Editing a minibinder against an rRNA maturation factor

A proline, set beside a tyrosine in a loop, marks the binding site on this rRNA maturation factor from the Microgenomates group. Nearby helices add hydrophobic and charged side chains.

Target sequence: MLKVLIKKQSNYPISNLKIRKTLEAFFEKHGMVSDSVVYVSIVGEKTMLELARKYLGEKNTLHNVLSFTEGETKGEFVYPNDKMLRLGEIILCYPKIFSEAKEEGVMIEKKALDLVEHAGLHLMGIHHE

Starting binder, 85 residues: MSEERFKKIVKIVLKAIKNDPVIAKHFKEYLKDINSEEGEGELSEEAKEAIYKILEKEGISKEEFELVVPEIQMKLNENGEFKDF

Predicted complex (target, then binder):
Amino acid sequence: MLKVLIKKQSNYPISNLKIRKTLEAFFEKHGMVSDSVVYVSIVGEKTMLELARKYLGEKNTLHNVLSFTEGETKGEFVYPNDKMLRLGEIILCYPKIFSEAKEEGVMIEKKALDLVEHAGLHLMGIHHE
Amino acid sequence: MSEERFKKIVKIVLKAIKNDPVIAKHFKEYLKDINSEEGEGELSEEAKEAIYKILEKEGISKEEFELVVPEIQMKLNENGEFKDF
């Protein structure tokens, strides 16, 4: 069973239910058998730049999505149960995703959910290798 | 769509919301639903039809409207109209 814990820095209009269902379906499709937890944070530009600086050493690169395993963050994230496999965190930058979706002429929610799936591949790579 | 057309559509929809409390209520419910654990996060069909009647007079398609809906929500939130969500 996958537990998805979602936090938003503002009232960003991306459906919590659709994020959860997308990740549940994605991990199920790719053979996840352990009870697991993943965090999803939806943040603004300032926070995403700060994370890129802190964890990637980048000064002025604004990412649309970042993902970190537990090892990459040195256990800074809180999780609800010590029996669950900790996949890590997916971080979405709403303003960057919105800007790109507008330029591409696609719905922001579809772009966000696609990015969530790609971030899931990163988290699965740690647990399948 | 062009940046100018995007901004035009946003302005028209925000004006409609300002002038119609029923339309405003639908957008408030949409934001609440998006943040819920069980809501599909869809703008109601009643809200879509009400706004589309206004947009149709301006030659704006349903598809164009749907592309701008998230920006409408962000601007309403920034202006403090939905602070309690």

That proline is the target's P13. Helices 2 and 4 of the binder meet its loop, while helices 1 and 4 lie against the target's surface from Y94 to I108. Every structure here is predicted, and every effect on binding is a computational judgment rather than a measurement. Each candidate is made from the running best, initially the starting binder, and its edits carry forward only if it does better.

1. Problem: Tell me if E3L compromises binding. Solution: Yes, predicted binding is compromised. In helix 1, the binder's E3 forms a salt bridge with the target's K102. Leucine has no charge to offer the lysine, which may explain the loss, but the complex is too uncertain to show its contacts.

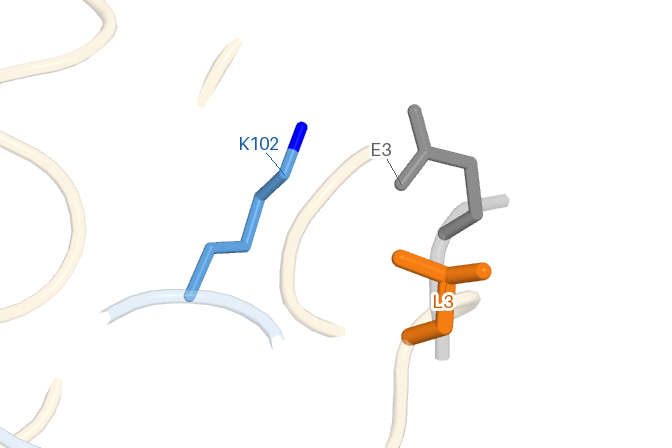
E3L beside the target's K102, with the old side chain gray, the new one orange and the target blue. Dashes in these pictures mark polar contacts in a single prediction; the text goes by what most predictions agree on, which may be fewer bonds.

2. Problem: With M74Y, would the binder hold the target more firmly? Solution: No, less firmly, by prediction. The binder's M74, in helix 4, nestles against the target's Y12, P13 and Y94. No reliable arrangement emerges with tyrosine, perhaps because a rigid ring cannot follow this surface as flexible methionine does.

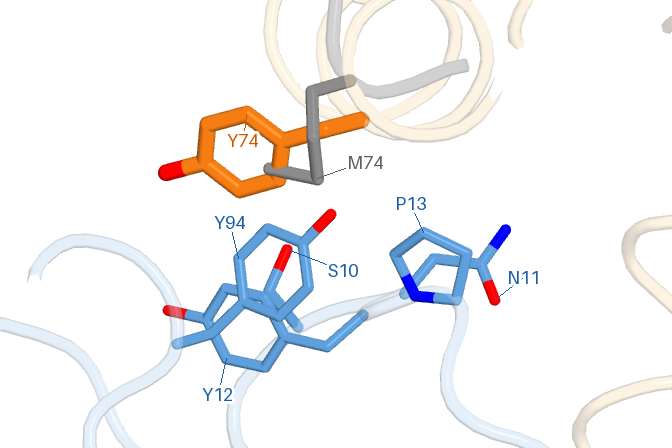
M74Y with the target's Y12, P13 and Y94.

3. Problem: I'm worried I34L might wreck binding. Should I be? Solution: No, it is expected to enhance it, and this candidate becomes the running best. At this helix 2 position, both isomers touch the target's P13, I14 and S15 and share a backbone hydrogen bond with its N16. The binder's N77 shifts its hydrogen bond to the backbone of the target's N11, but such similar contacts do not explain the gain.

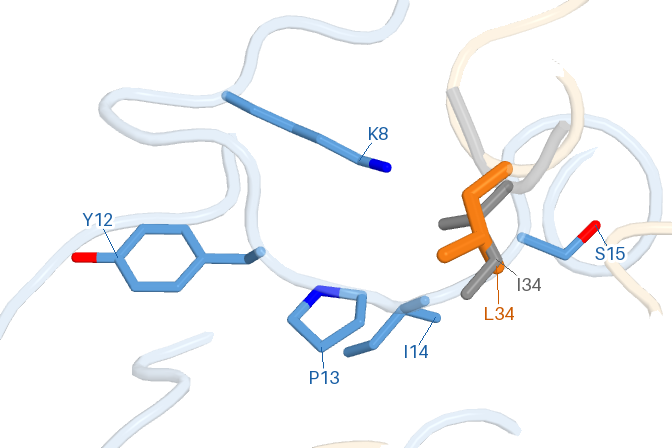
I34L with the target's P13, I14 and S15.

4. Problem: Tell me if Q73L compromises binding. Solution: It doesn't; it greatly strengthens predicted binding and joins the running best. Both side chains reach from helix 4 to the target's P13, but leucine probably suits the nonpolar proline ring better than a polar amide does. The binder's L31 now meets P13 too. The gain comes even though the binder's E37 and E42 lose their salt bridges to the target's R20 and K18.

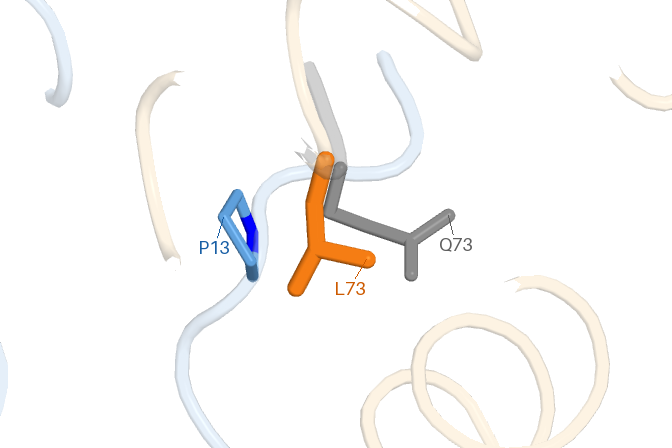
Q73L beside the target's P13.

5. Problem: Given L34M, would the binder grip more firmly? Solution: No, the modelled grip is less firm. Methionine keeps leucine's contacts with the target's P13, S15 and N16, but a backbone hydrogen bond to its K8 disappears. The longer, unbranched chain may sit less snugly against the loop.

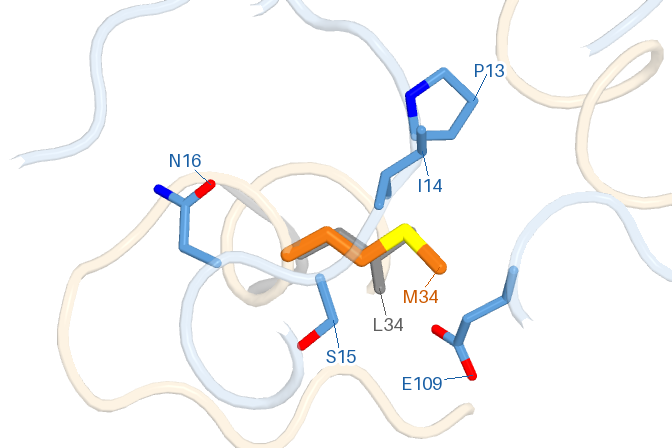
L34M with the target's P13, S15 and N16.

6. Problem: Should I worry that L31I might wreck binding? Solution: Yes, binding is predicted to worsen sharply. The binder's L31, in helix 2, touches the target's N11 and P13, whereas isoleucine reaches only N11. Moving the branch closer to the backbone seems to withdraw useful cover from the proline.

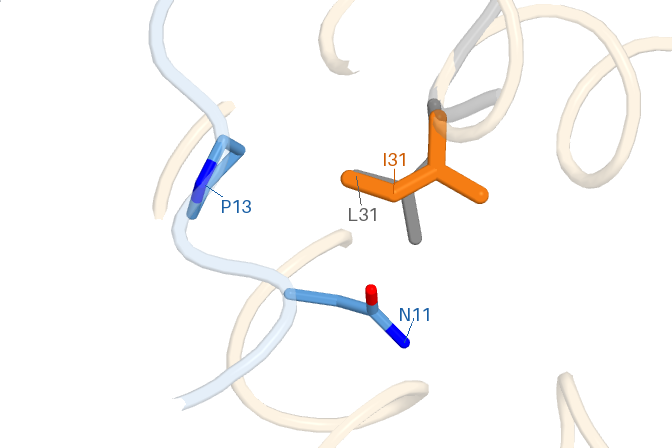
L31I with the target's N11 and P13.

7. Problem: Tell me if F6Y, L34F, M74R and N77E together compromise binding. Solution: Yes, predicted binding is badly compromised. Beforehand, the binder's F6 rests on the target's F98 and K102, its L34 and M74 flank the target's P13, and its N77 hydrogen-bonds to the target's N11. The edited binder cannot be placed reliably. Added bulk and new charges could both hurt, and no single edit can be blamed.

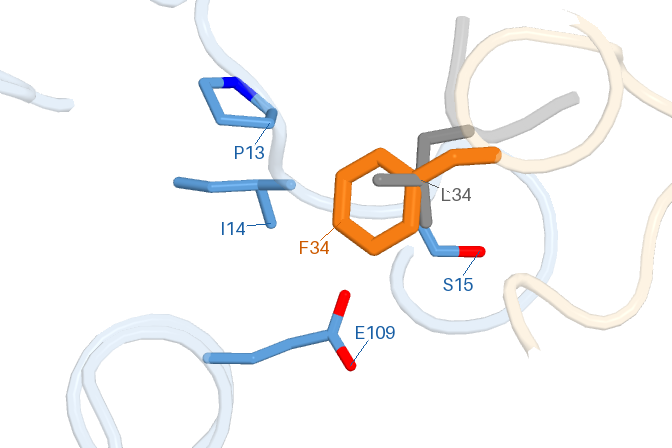
L34F with the target's P13, I14 and S15.

8. Problem: With L73H, would the binder hold on more firmly? Solution: No, far less firmly, as computed. The binder's L73 lies against the target's P13, and histidine leaves no dependable picture of the complex. Like the earlier glutamine, it is polar, which plausibly makes it a poor partner for proline.

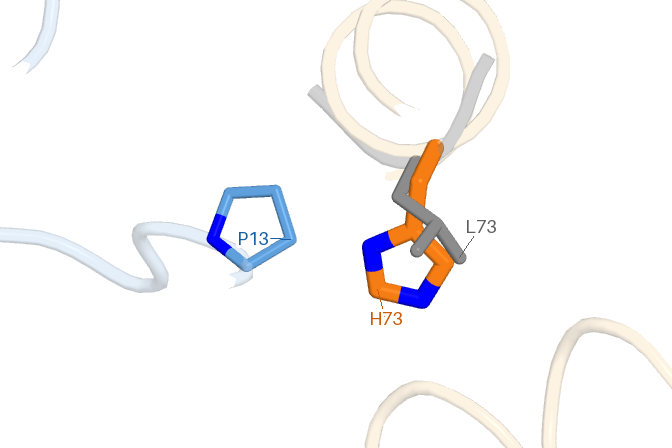
L73H beside the target's P13.

9. Problem: I'm worried L34I might wreck binding. Should I be? Solution: Yes, it is predicted to worsen greatly. Restored isoleucine keeps the target's P13 and N16, trades S15 for I14 and loses the backbone bond to K8. The binder's L31 also comes off P13, suggesting that branching at position 34 affects how its neighbour settles.

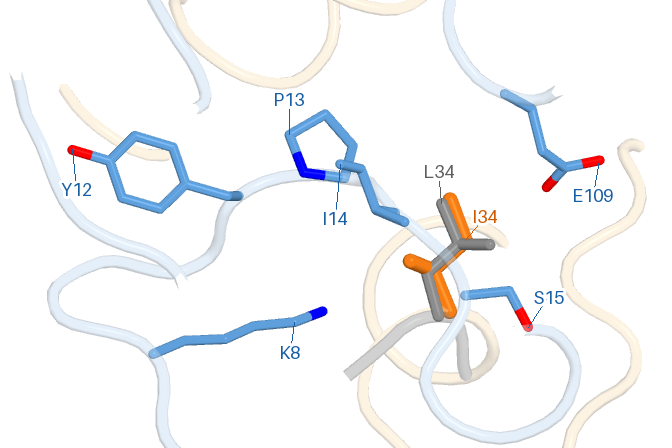
L34I with the target's K8, P13, I14 and S15.

10. Problem: Tell me if L73Y compromises binding. Solution: Yes, severely, in the prediction. Where leucine touches only the target's P13, tyrosine also reaches N11 and Y12 and hydrogen-bonds to S10. However, the binder shifts, and its E3, E66 and L67 lose their respective contacts with the target's K102, M107 and V106. The large ring apparently gains local contacts at the expense of the overall fit.

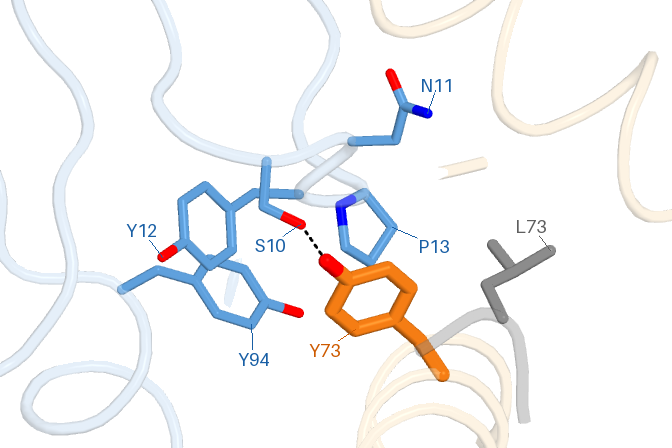
L73Y with the target's S10, N11, Y12 and P13.

11. Problem: Given E3D, L34F, N35T and E71I, would the binder hold more firmly? Solution: No, the expected hold is much weaker. In the running best, these positions meet the target's K102, P13, K8 and F98, respectively. The new contacts are too uncertain to read. Phenylalanine may crowd the loop, or threonine may miss asparagine's hydrogen bond to K8, but the effects cannot be separated.

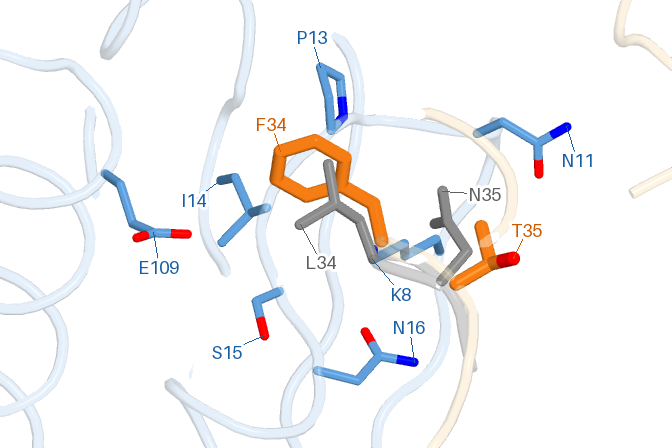
L34F and N35T with the target's K8, N11, P13 and N16.

12. Problem: Should I worry that N35M, E38D, E66M and M74F might wreck binding? Solution: Yes, predicted binding falls steeply. The binder's D38 keeps the salt bridge to the target's R20, and its M66 still touches the target's M107. But the binder's M35 loses the hydrogen bond to the target's K8, and its F74 retains the target's Y12 while losing P13 and Y94. Either loss could matter, though neither is isolated.

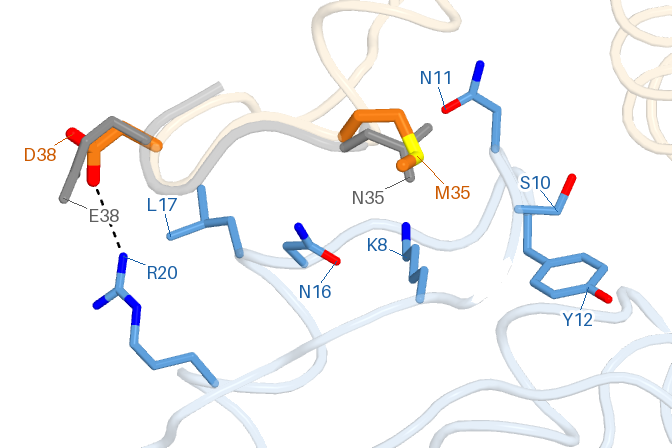
N35M and E38D with the target's K8, N11, N16 and R20.

13. Problem: Tell me if L34Y compromises binding. Solution: Yes, computed binding suffers heavily. Leucine fits against the target's P13 and S15, beside the backbone bond to its N16, while the tyrosine candidate finds no convincing placement. With the two backbones so close, there may be little room for an aromatic ring.

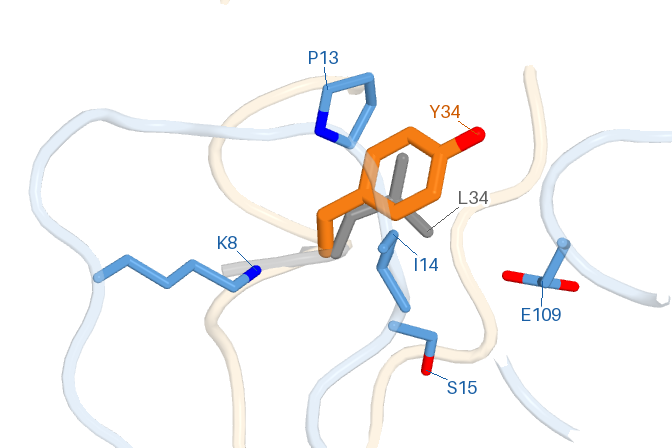
L34Y with the target's K8, P13 and S15.

14. Problem: With E3D, E38D, E66M and L67F, would the binder hold more firmly? Solution: Yes, more firmly, by prediction, and all four edits enter the running best. The shorter aspartates keep the salt bridges to the target's K102 and R20. In helix 4, the binder's F67 retains leucine's contacts with the target's V106 and M107 and extends to K102 and G105, while the binder's M66 only grazes M107. The ring's broader coverage is a plausible cause, although L67F is not tested alone.

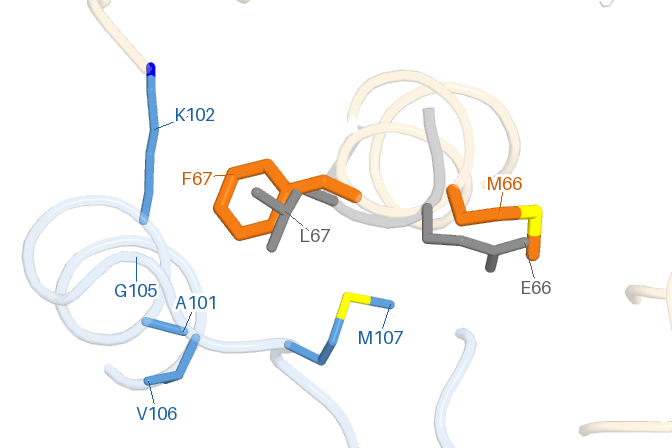
L67F and E66M with the target's K102, G105, V106 and M107.

15. Problem: I'm worried D38E, E40M, E71Q and F85V might wreck binding. Should I be? Solution: Yes, binding is predicted to worsen. The binder's M40 and Q71 still meet the target's L17 and F98, and its terminal V85 now brushes the target's N11. Position 38 loses its salt bridge to the target's R20, and the binder's F6 and M74 slip off the target's F98 and Y12. Several small losses may add up.

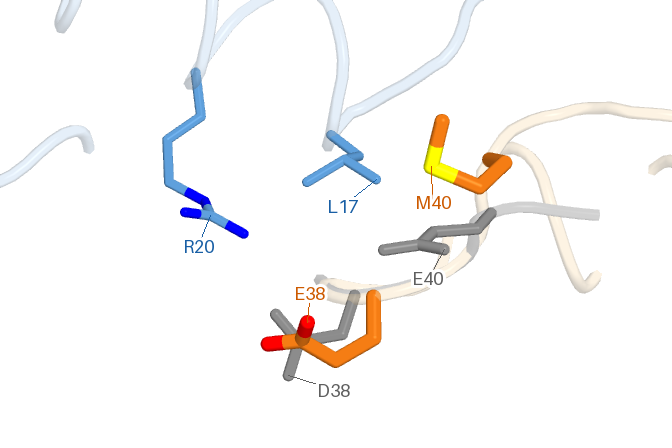
E40M and D38E with the target's L17 and R20.

16. Problem: Tell me if F82Y compromises binding. Solution: Yes, modelled binding is compromised. This position lies in a loop near the binder's end, where neither ring makes lasting contact with the target. The contacts do not explain the result.

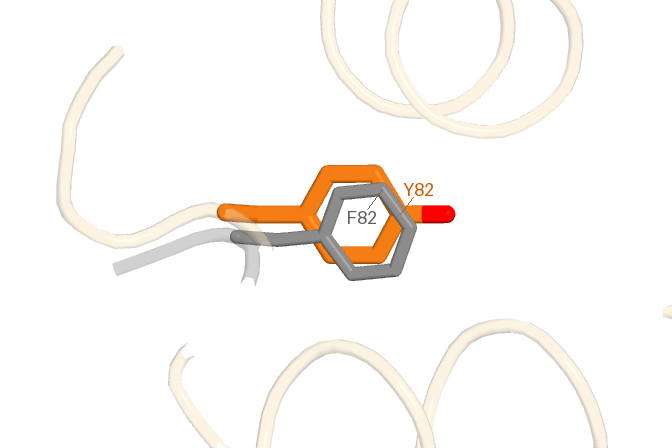
F82Y, with no target residue near enough to draw.

17. Problem: Given D3E, L34I, D38E and F67M, would the binder hold more firmly? Solution: No, the predicted hold is far weaker. Both glutamates keep their salt bridges. The binder's M67 lacks phenylalanine's contact with the target's K102, and its I34 again trades the target's S15 for I14. L34I is a likely contributor, given its effect alone in candidate 9, but the other edits may share the blame.

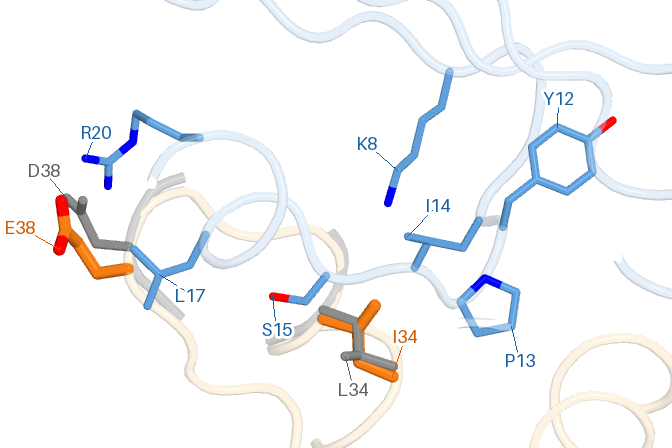
L34I and D38E with the target's P13, I14, S15 and R20.

The overall best is candidate 14, which carries E3D, I34L, E38D, E66M, L67F and Q73L. Its interface is modelled with confidence, and it is predicted to bind far better than the starting binder.

Final sequence: MSDERFKKIVKIVLKAIKNDPVIAKHFKEYLKDLNSEDGEGELSEEAKEAIYKILEKEGISKEEFMFVVPEILMKLNENGEFKDF

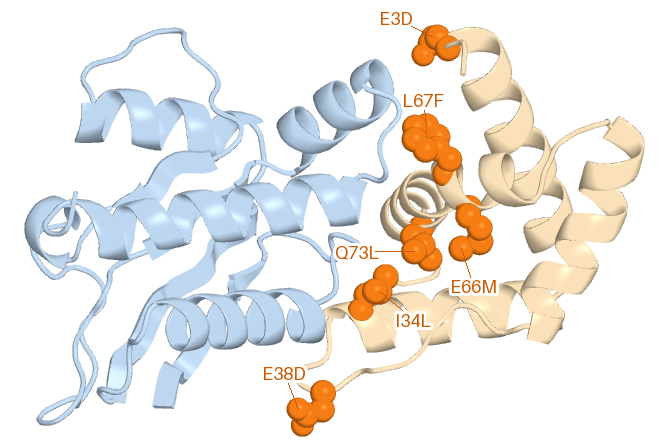
The final complex, with the target pale blue, the binder pale orange and side chains that differ from the start as orange spheres.

The predictions favor closely fitted, nonpolar side chains around the target's P13: leucine at binder positions 31, 34 and 73, and methionine at 74. Single edits support each choice. In the modelled complex, hydrogen bonds border this cluster, from the binder's N35 to the target's K8, from its N77 to the target's S10 and N11, and from its L34 backbone to the target's N16.

Elsewhere, where the evidence comes mostly from combined edits, they favor phenylalanine at binder position 6, against the target's F98 and K102, and at 67, across its K102 and G105 to M107. Acidic side chains at binder positions 3 and 38 pair with the target's K102 and R20, and either aspartate or glutamate can form these bridges.

The predictions argue against isoleucine at binder positions 31 and 34, methionine at 34, aromatic rings at 34, 73 and 74, polar side chains at 73, and replacing the acid at 3 with leucine. Around the target's proline, they favor a matching shape over added bulk.